Student: The target is a lipocalin-like domain-containing protein, and the site is a patch of loops flanked by strands and a short stretch of helix. The binder is a nanobody.

The target sequence is: MKKRITLLSLLFLVATTIISCKKDTTSLKARMMGKWMISKIETTGYTAAETLNDPTKLNGTVTYGSTADYIDFKSNNDDQVELSLKGNRTIGTYTITYEDQFTMDLNDGLNYAAVNSITTTQFQFTSTINNRIKKVYYLTK

The starting nanobody is: QLQLVESGGGLVQAGGSMRLSCAASRNIIDDIVGWHRQAPGKQRELVAKIFDGLTFYADSVKGRFTISRDNTKNTVYLQMNSLKVEDTAVYYCAAYDFAESKYYWGQGTQVTVSS

Predicted starting complex, target first:
């Protein structure tokens, strides 16, 4: 949380000078690219009616962690993302929008995602759908 | 292919309790399992569902019914307390298979609540 404000201040300075003295080749895309195993997803924002009418719409924390549970941010020219949950595979697209933000177009709708943390082995982000549904993905490599 | 077999239904006095069981022919730990009911002249409605320890209930049964599972027996339960005449219905077990995007249904068990 504190680092986010500091990071935004640094980004603002870099954006205003254009002639940055430091070349930073570590892009979000380079750091997030590839296959990540899903350990859990925390979901909020579905209404009671939605959760009763659709078996897959659940608020709360769902544990994953099998080889059938992954998200793969592919490096191909179409920037495809493959999501597999309990063996149900879908393919969508992703787009990097800012230093720590991206979108995903998946079967649950257009996801506006913000990175909470990312290392070489752990990746956590919060996705927002329809300005209401929030999903926090906990990923590992 | 998944087979579901309900048991435990029957006749009970209003205010009483009953437990339904749903035995599955395979491990259902990765399935969303629910109890539905259909009263005479009404549409089938979801009563409760369970997935990964998360539970959901229709408003009409909250506080009275509890869904639970025993993964060692591939069985899901519906504990029904403070039963009302309006709870009279055929109760169906259903499991949603994520990989197939498909429901599997049991044949149902009758619950009759007498006044």
């Amino acid at each position: 949380m504190k680092k986010r404000i500091t990071l935004l201040s640094l980004l603002f300075l870099v954006a205003t000078t254009i002639i940055s003295c430091k070349k930073d080749t570590t892009s979000l895309k380079a750091r997030m690219m590839g296959k990540w195993m899903i350990s859990k997803i925390e979901t909020t924002g579905y209404t009671a009616a939605e959760t009763l009418n659709d078996p897959t719409k659940l608020n709360g924390t769902v544990t994953y962690g099998s080889t059938a549970d992954y998200i793969d941010f592919k490096s191909n020219n179409d920037d495809q993302v493959e999501l597999s949950l309990k063996g149900n595979r879908t393919i969508g697209t992703y787009t990097i929008t800012y230093e720590d933000q991206f979108t995903m177009d998946l079967n649950d709708g257009l996801n506006y995602a913000a990175v909470n943390s990312i290392t070489t082995t752990q990746f956590q982000f919060t996705s927002t759908i329809n300005n209401r549904i929030k999903k926090v993905y906990y990923l590992t490599k | 292919q998944l087979q579901l077999v309900e048991s435990g239904g029957g006749l009970v006095q209003a205010g009483g309790s009953m437990r339904l069981s749903c035995a599955a022919s395979r491990n259902i730990i990765d399935d969303i399992v629910g109890w539905h009911r259909q009263a005479p002249g009404k549409q089938r409605e979801l009563v409760a569902k369970i997935f990964d320890g998360l539970t959901f209930y229709a408003d009409s049964v909250k506080g009275r019914f509890t869904i639970s599972r025993d993964n060692t027996k591939n069985t899901v339960y519906l504990q029904m307390n403070s039963l009302k005449v309006e709870d009279t219905a055929v109760y169906y077990c259903a499991a949603y298979d994520f990989a197939e995007s498909k429901y599997y249904w049991g044949q149902g068990t009758q619950v009759t609540v007498s006044s």

How do they meet?

Tutor: All structures and outcomes here are computed, so every effect on binding is a prediction and not a measurement. Numbering runs sequentially along each chain, with no antibody scheme. The binder's CDR2 lies across target residues from T51 to T63, while CDR3 meets target P55, T56, K86 and N88. In CDR1, D30 forms a salt bridge with target K86. Each mutation is compared with the reference, the best design so far.

Student: Round 1 is D52G in CDR2. The aspartate touches target T63 and hydrogen-bonds to its backbone. What happens?

Tutor: The variant is predicted to bind far worse, with no reliable placement on the target. Glycine has no side chain to make that bond, and it may also loosen the loop.

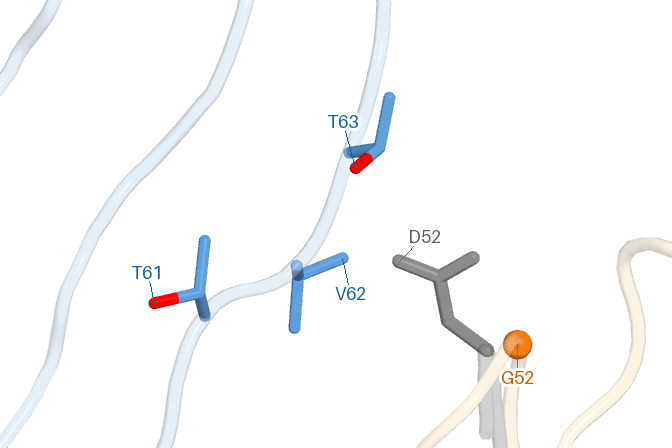
D52G near target T61, V62 and T63, with the old side chain in gray, the new residue in orange and target residues in blue. Throughout, dashed lines are the polar contacts of just the one model drawn; only those that persist from model to model count as bonds in the text.

Student: Round 2 is D97S in CDR3, where the aspartate has no lasting contact with the target.

Tutor: Predicted binding is about the same, so the reference stays. Serine makes no steady contact either, which suggests the charge here matters little.

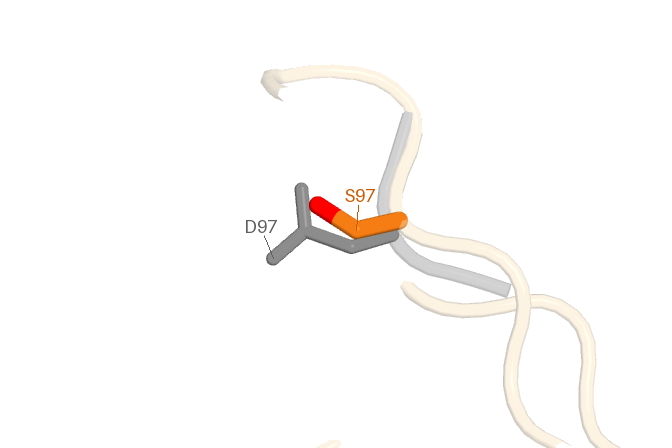
D97S, with no target residue close enough to draw.

Student: In round 3, L54Y replaces a CDR2 leucine that rests against target G60. How does it fare?

Tutor: It is predicted to bind much worse, and the complex has no dependable arrangement. A glycine lets neighbors come close to its backbone, so the larger tyrosine may not fit where leucine does.

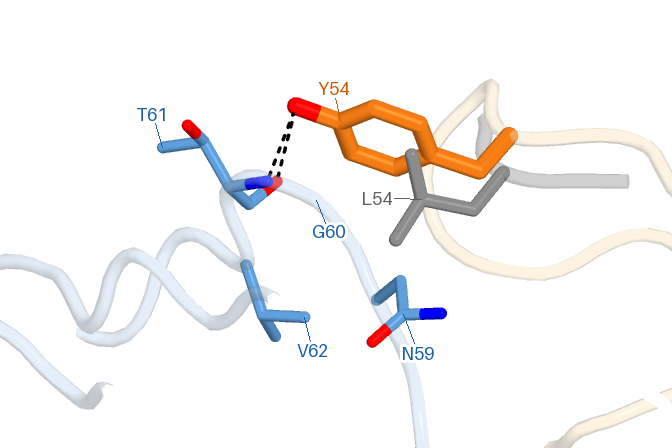
L54Y beside target N59, G60, T61 and V62.

Student: What about round 4, Y96F? This CDR3 tyrosine lies against target P55 and T56.

Tutor: The prediction is essentially unchanged, and the reference keeps tyrosine. Phenylalanine touches the same residues, so the hydroxyl appears dispensable.

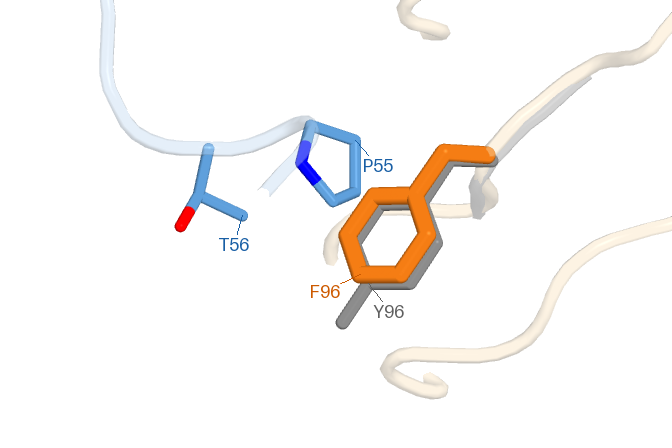
Y96F with target P55 and T56.

Student: Round 5 is V33T in CDR1. The valine makes no steady target contact.

Tutor: This design is predicted to bind better and becomes the reference. Threonine makes no steady contact either, but binder K49 now touches target L58, and binder F56 trades target L58 for A48. The effect seems indirect, perhaps a small change in how the loops sit.

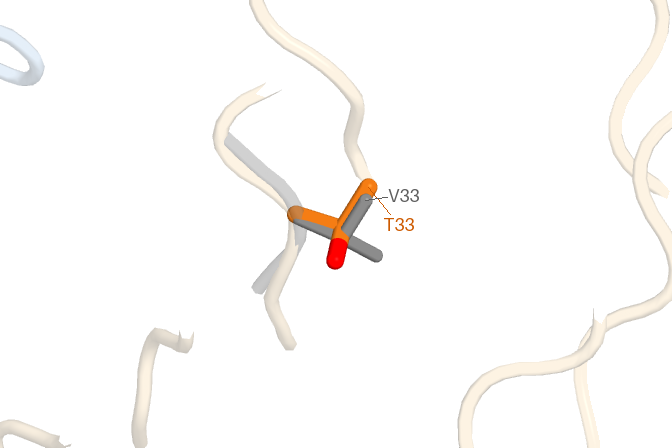
V33T, with no target residue near enough to show.

Student: Round 6 is Y96Q, again replacing the ring that lies on target P55 and T56.

Tutor: Much worse binding is predicted, and no trustworthy pose emerges. Since phenylalanine is tolerated, the likely need is an aromatic face against the proline, which flexible, polar glutamine cannot supply.

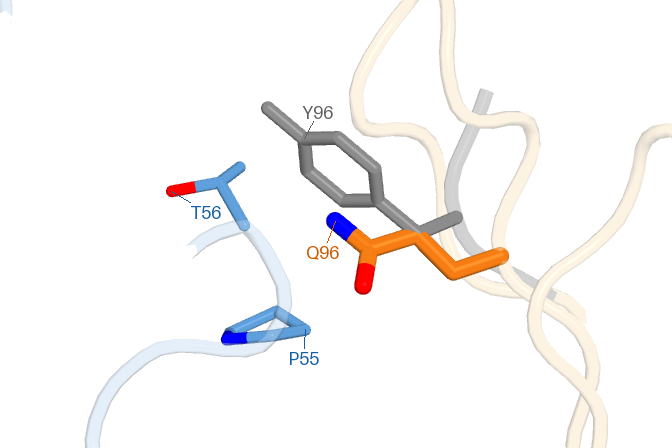
Y96Q next to target P55 and T56.

Student: Round 7, L54G, removes the side chain that meets target G60. What follows?

Tutor: The nanobody is predicted to bind far worse and cannot be placed with confidence. Crowding cannot explain this result, so leucine probably provides useful contact or helps hold the loop's shape.

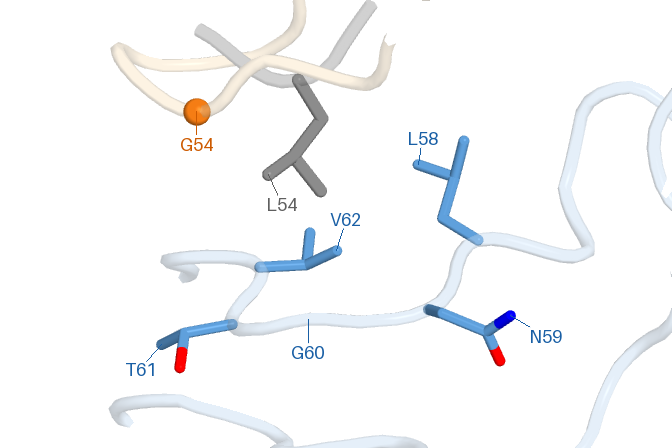
L54G alongside target residues L58 through V62.

Student: Round 8 is L54D, at the same leucine over target G60.

Tutor: It too is predicted to bind far worse, with no well-defined pose. Aspartate branches like leucine, but it is shorter and charged, and burying it against the target's backbone is probably costly.

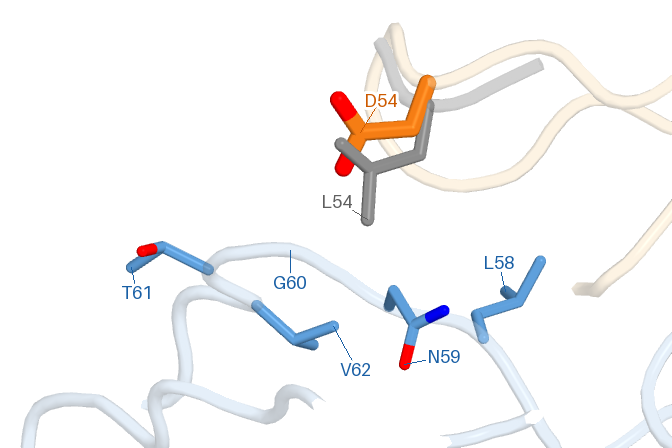
L54D laid onto the earlier design's pose, with target L58 through V62.

Student: Round 9 is I32V in CDR1. In the reference, the isoleucine only grazes target P55, T56 and L58.

Tutor: The valine version is predicted to bind far better, so I32V joins V33T in the reference. Valine sits against target P55. Losing a methyl group may let that target loop settle more comfortably, though the contacts hardly explain so large a gain.

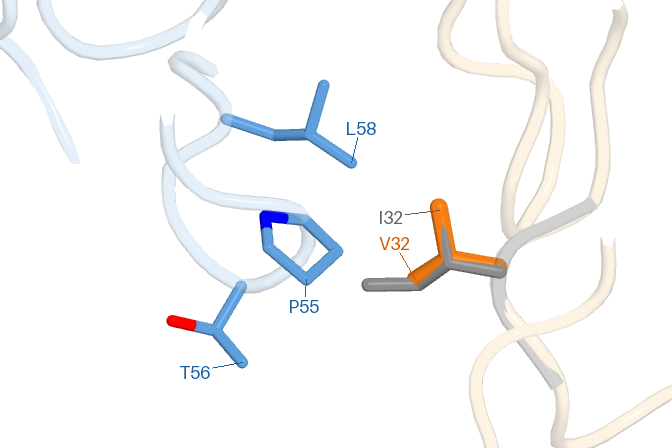
I32V with target P55, T56 and L58.

Student: Round 10 is L54E. How does glutamate do in place of the leucine touching target G60?

Tutor: The prediction is much worse binding, and the placement is uncertain. Reaching farther than aspartate does not help, which suggests this spot prefers a nonpolar group of about leucine's size.

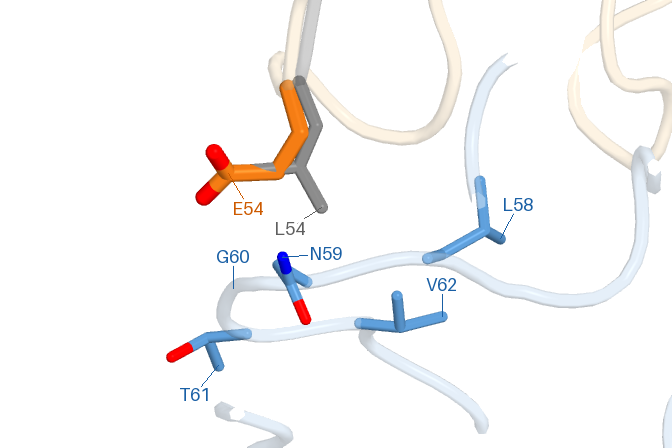
L54E near target residues L58 through V62.

Student: Round 11 is D52E. The aspartate now hydrogen-bonds to both the backbone and the side chain of target T63.

Tutor: This variant is predicted to bind far worse. Glutamate keeps the backbone bond, touches T63 and even gains a salt bridge with target K86, but loses the bond to the threonine side chain. Its extra length may strain the fit, so a new salt bridge need not mean a better design.

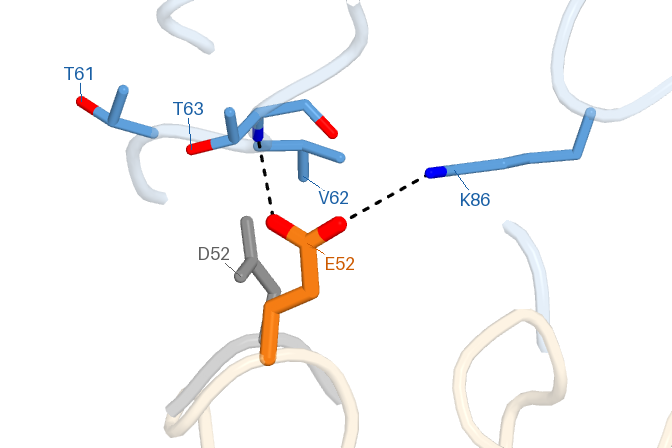
D52E among target T61, V62, T63 and K86.

Student: And round 12, D52H, at that same aspartate bonded to target T63?

Tutor: Again, far worse binding is predicted. Histidine only brushes target V62, T63 and K86, the hydrogen bonds disappear, and binder A99 loses contact with target G87. Taken with glycine and glutamate, this points to a need for a short, precisely placed hydrogen-bond acceptor.

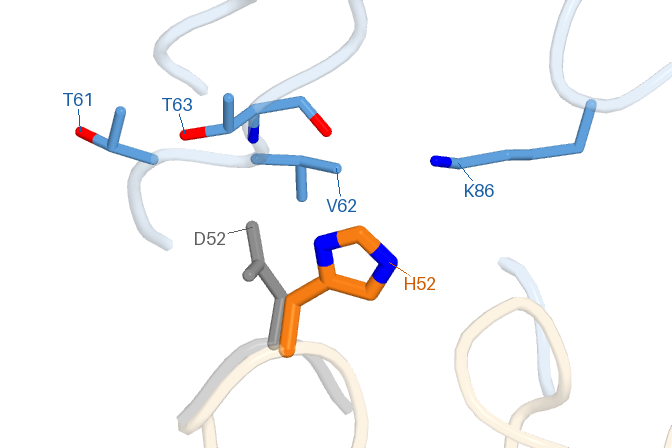
D52H with target T61, V62, T63 and K86.

Student: Round 13 is F51L in CDR2. The phenylalanine sits among target L58, V62 and K86.

Tutor: With leucine the design is predicted to bind better, and it becomes the reference. The same target residues are touched, so the contacts alone give no reason. A smaller, branched side chain may fit this largely aliphatic surface more easily than a flat ring.

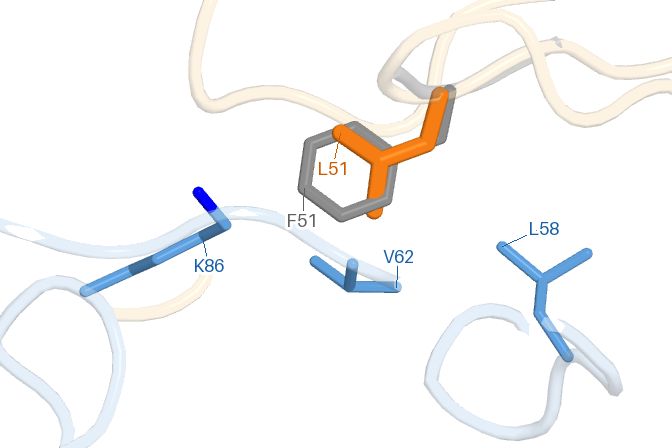
F51L amid target L58, V62 and K86.

Student: Round 14 is F56V, also in CDR2. That ring currently touches target A48, T51 and L52.

Tutor: Better binding is predicted, and F56V enters the reference. Valine keeps the contacts with target T51 and L52 but not A48. Binder K49 stops pressing against target T51, and binder D52 loses its packing and side-chain bond with target T63, though both keep their bonds to the backbone. A compact side chain may suit the helix well enough to outweigh those losses.

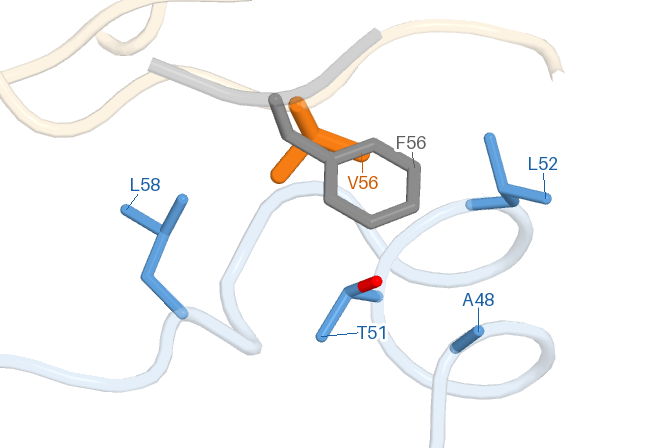
F56V beside target A48, T51, L52 and L58.

Student: In round 15, A99S changes a CDR3 alanine that touches target G87.

Tutor: Predicted binding hardly moves, and alanine stays. Serine meets G87 too, so its hydroxyl seems to be accommodated without adding anything.

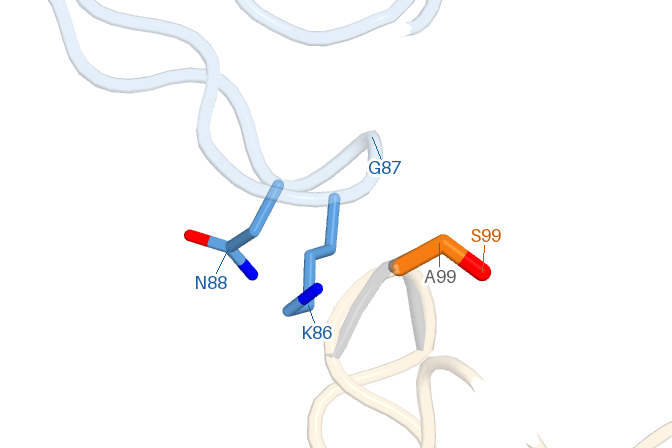
A99S near target K86, G87 and N88.

Student: Round 16 is K49T in CDR2. The lysine hydrogen-bonds to the backbone of target T51, D54 and K57, and lies along L58.

Tutor: The mutant is predicted to bind far worse. Threonine only skims target T51, and a contact gained between binder V32 and target P55 does not compensate. Lysine's long chain probably delivers its charged tip to backbone carbonyls that threonine cannot reach.

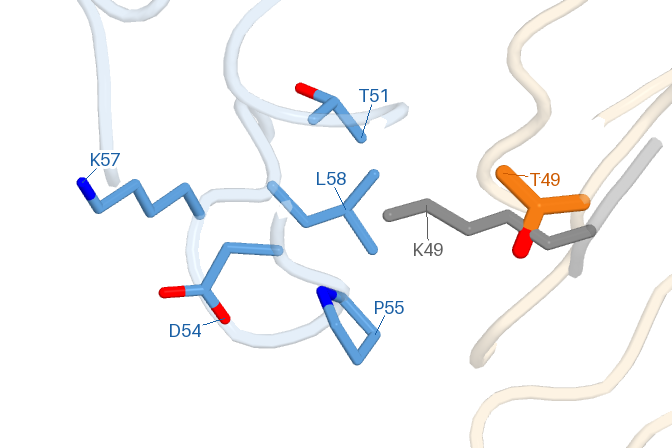
K49T with target T51, D54, P55, K57 and L58.

Student: Round 17 is Y57G. This CDR2 tyrosine has only a glancing contact with target L52.

Tutor: It is predicted to bind about as well as the reference, which is retained. Glycine also just grazes L52, and binder D52 regains its packing against target T63. The ring apparently contributes little to the interface.

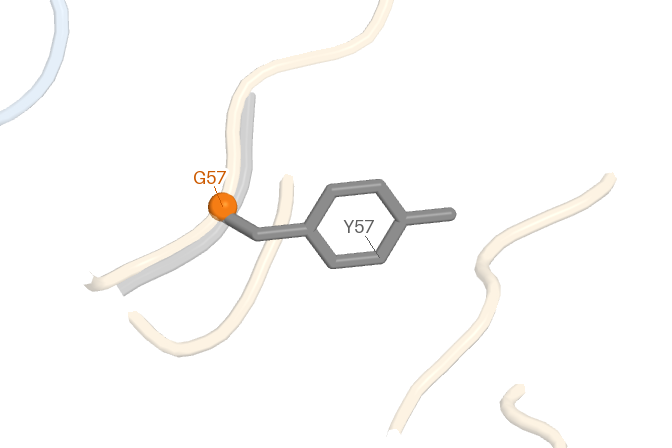
Y57G, with no target residue close enough to appear.

Student: Which design comes out best overall?

Tutor: The one carrying I32V, V33T, F51L and F56V. It is predicted to bind far better than the starting nanobody, and its interface is modeled with confidence.

Its sequence is: QLQLVESGGGLVQAGGSMRLSCAASRNIIDDVTGWHRQAPGKQRELVAKILDGLTVYADSVKGRFTISRDNTKNTVYLQMNSLKVEDTAVYYCAAYDFAESKYYWGQGTQVTVSS

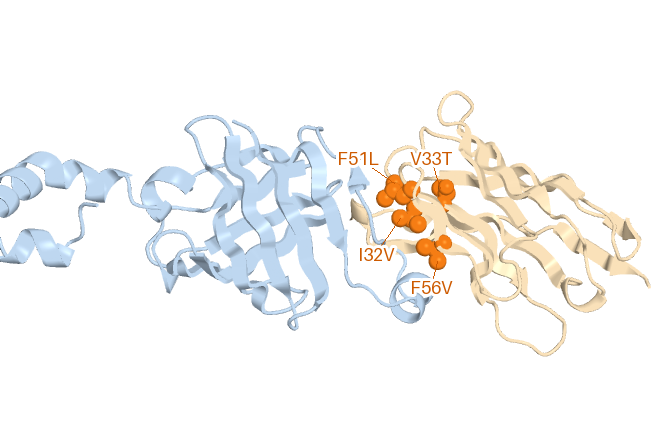
The whole final complex, with the target in pale blue, the binder in pale orange and side chains that differ from the start as orange spheres.

Student: So what does this target want from a binder?

Tutor: The predictions favor a CDR2 that engages the target's backbone. That means a long, positive K49 reaching target T51, D54 and K57, a short acceptor at D52 for target T63, and a medium, nonpolar L54 over target G60. In CDR3, they favor an aromatic ring at position 96 against target P55 and T56, with or without a hydroxyl.

Around these, compact aliphatic side chains do better in the models: binder V32 near target P55, L51 against target L58, V62 and K86, and V56 on the target's helix. Threonine at binder position 33 seems to help indirectly. Binder D30, L46, F98, S101 and Y103 also make contacts, but no mutation tests their importance. Binder positions 57, 97 and 99 tolerate the substitutions tried, without gain.

The predictions argue against shortening the binder's K49, replacing D52 even with glutamate, making L54 aromatic, acidic or glycine, and trading the ring at 96 for a flexible polar chain.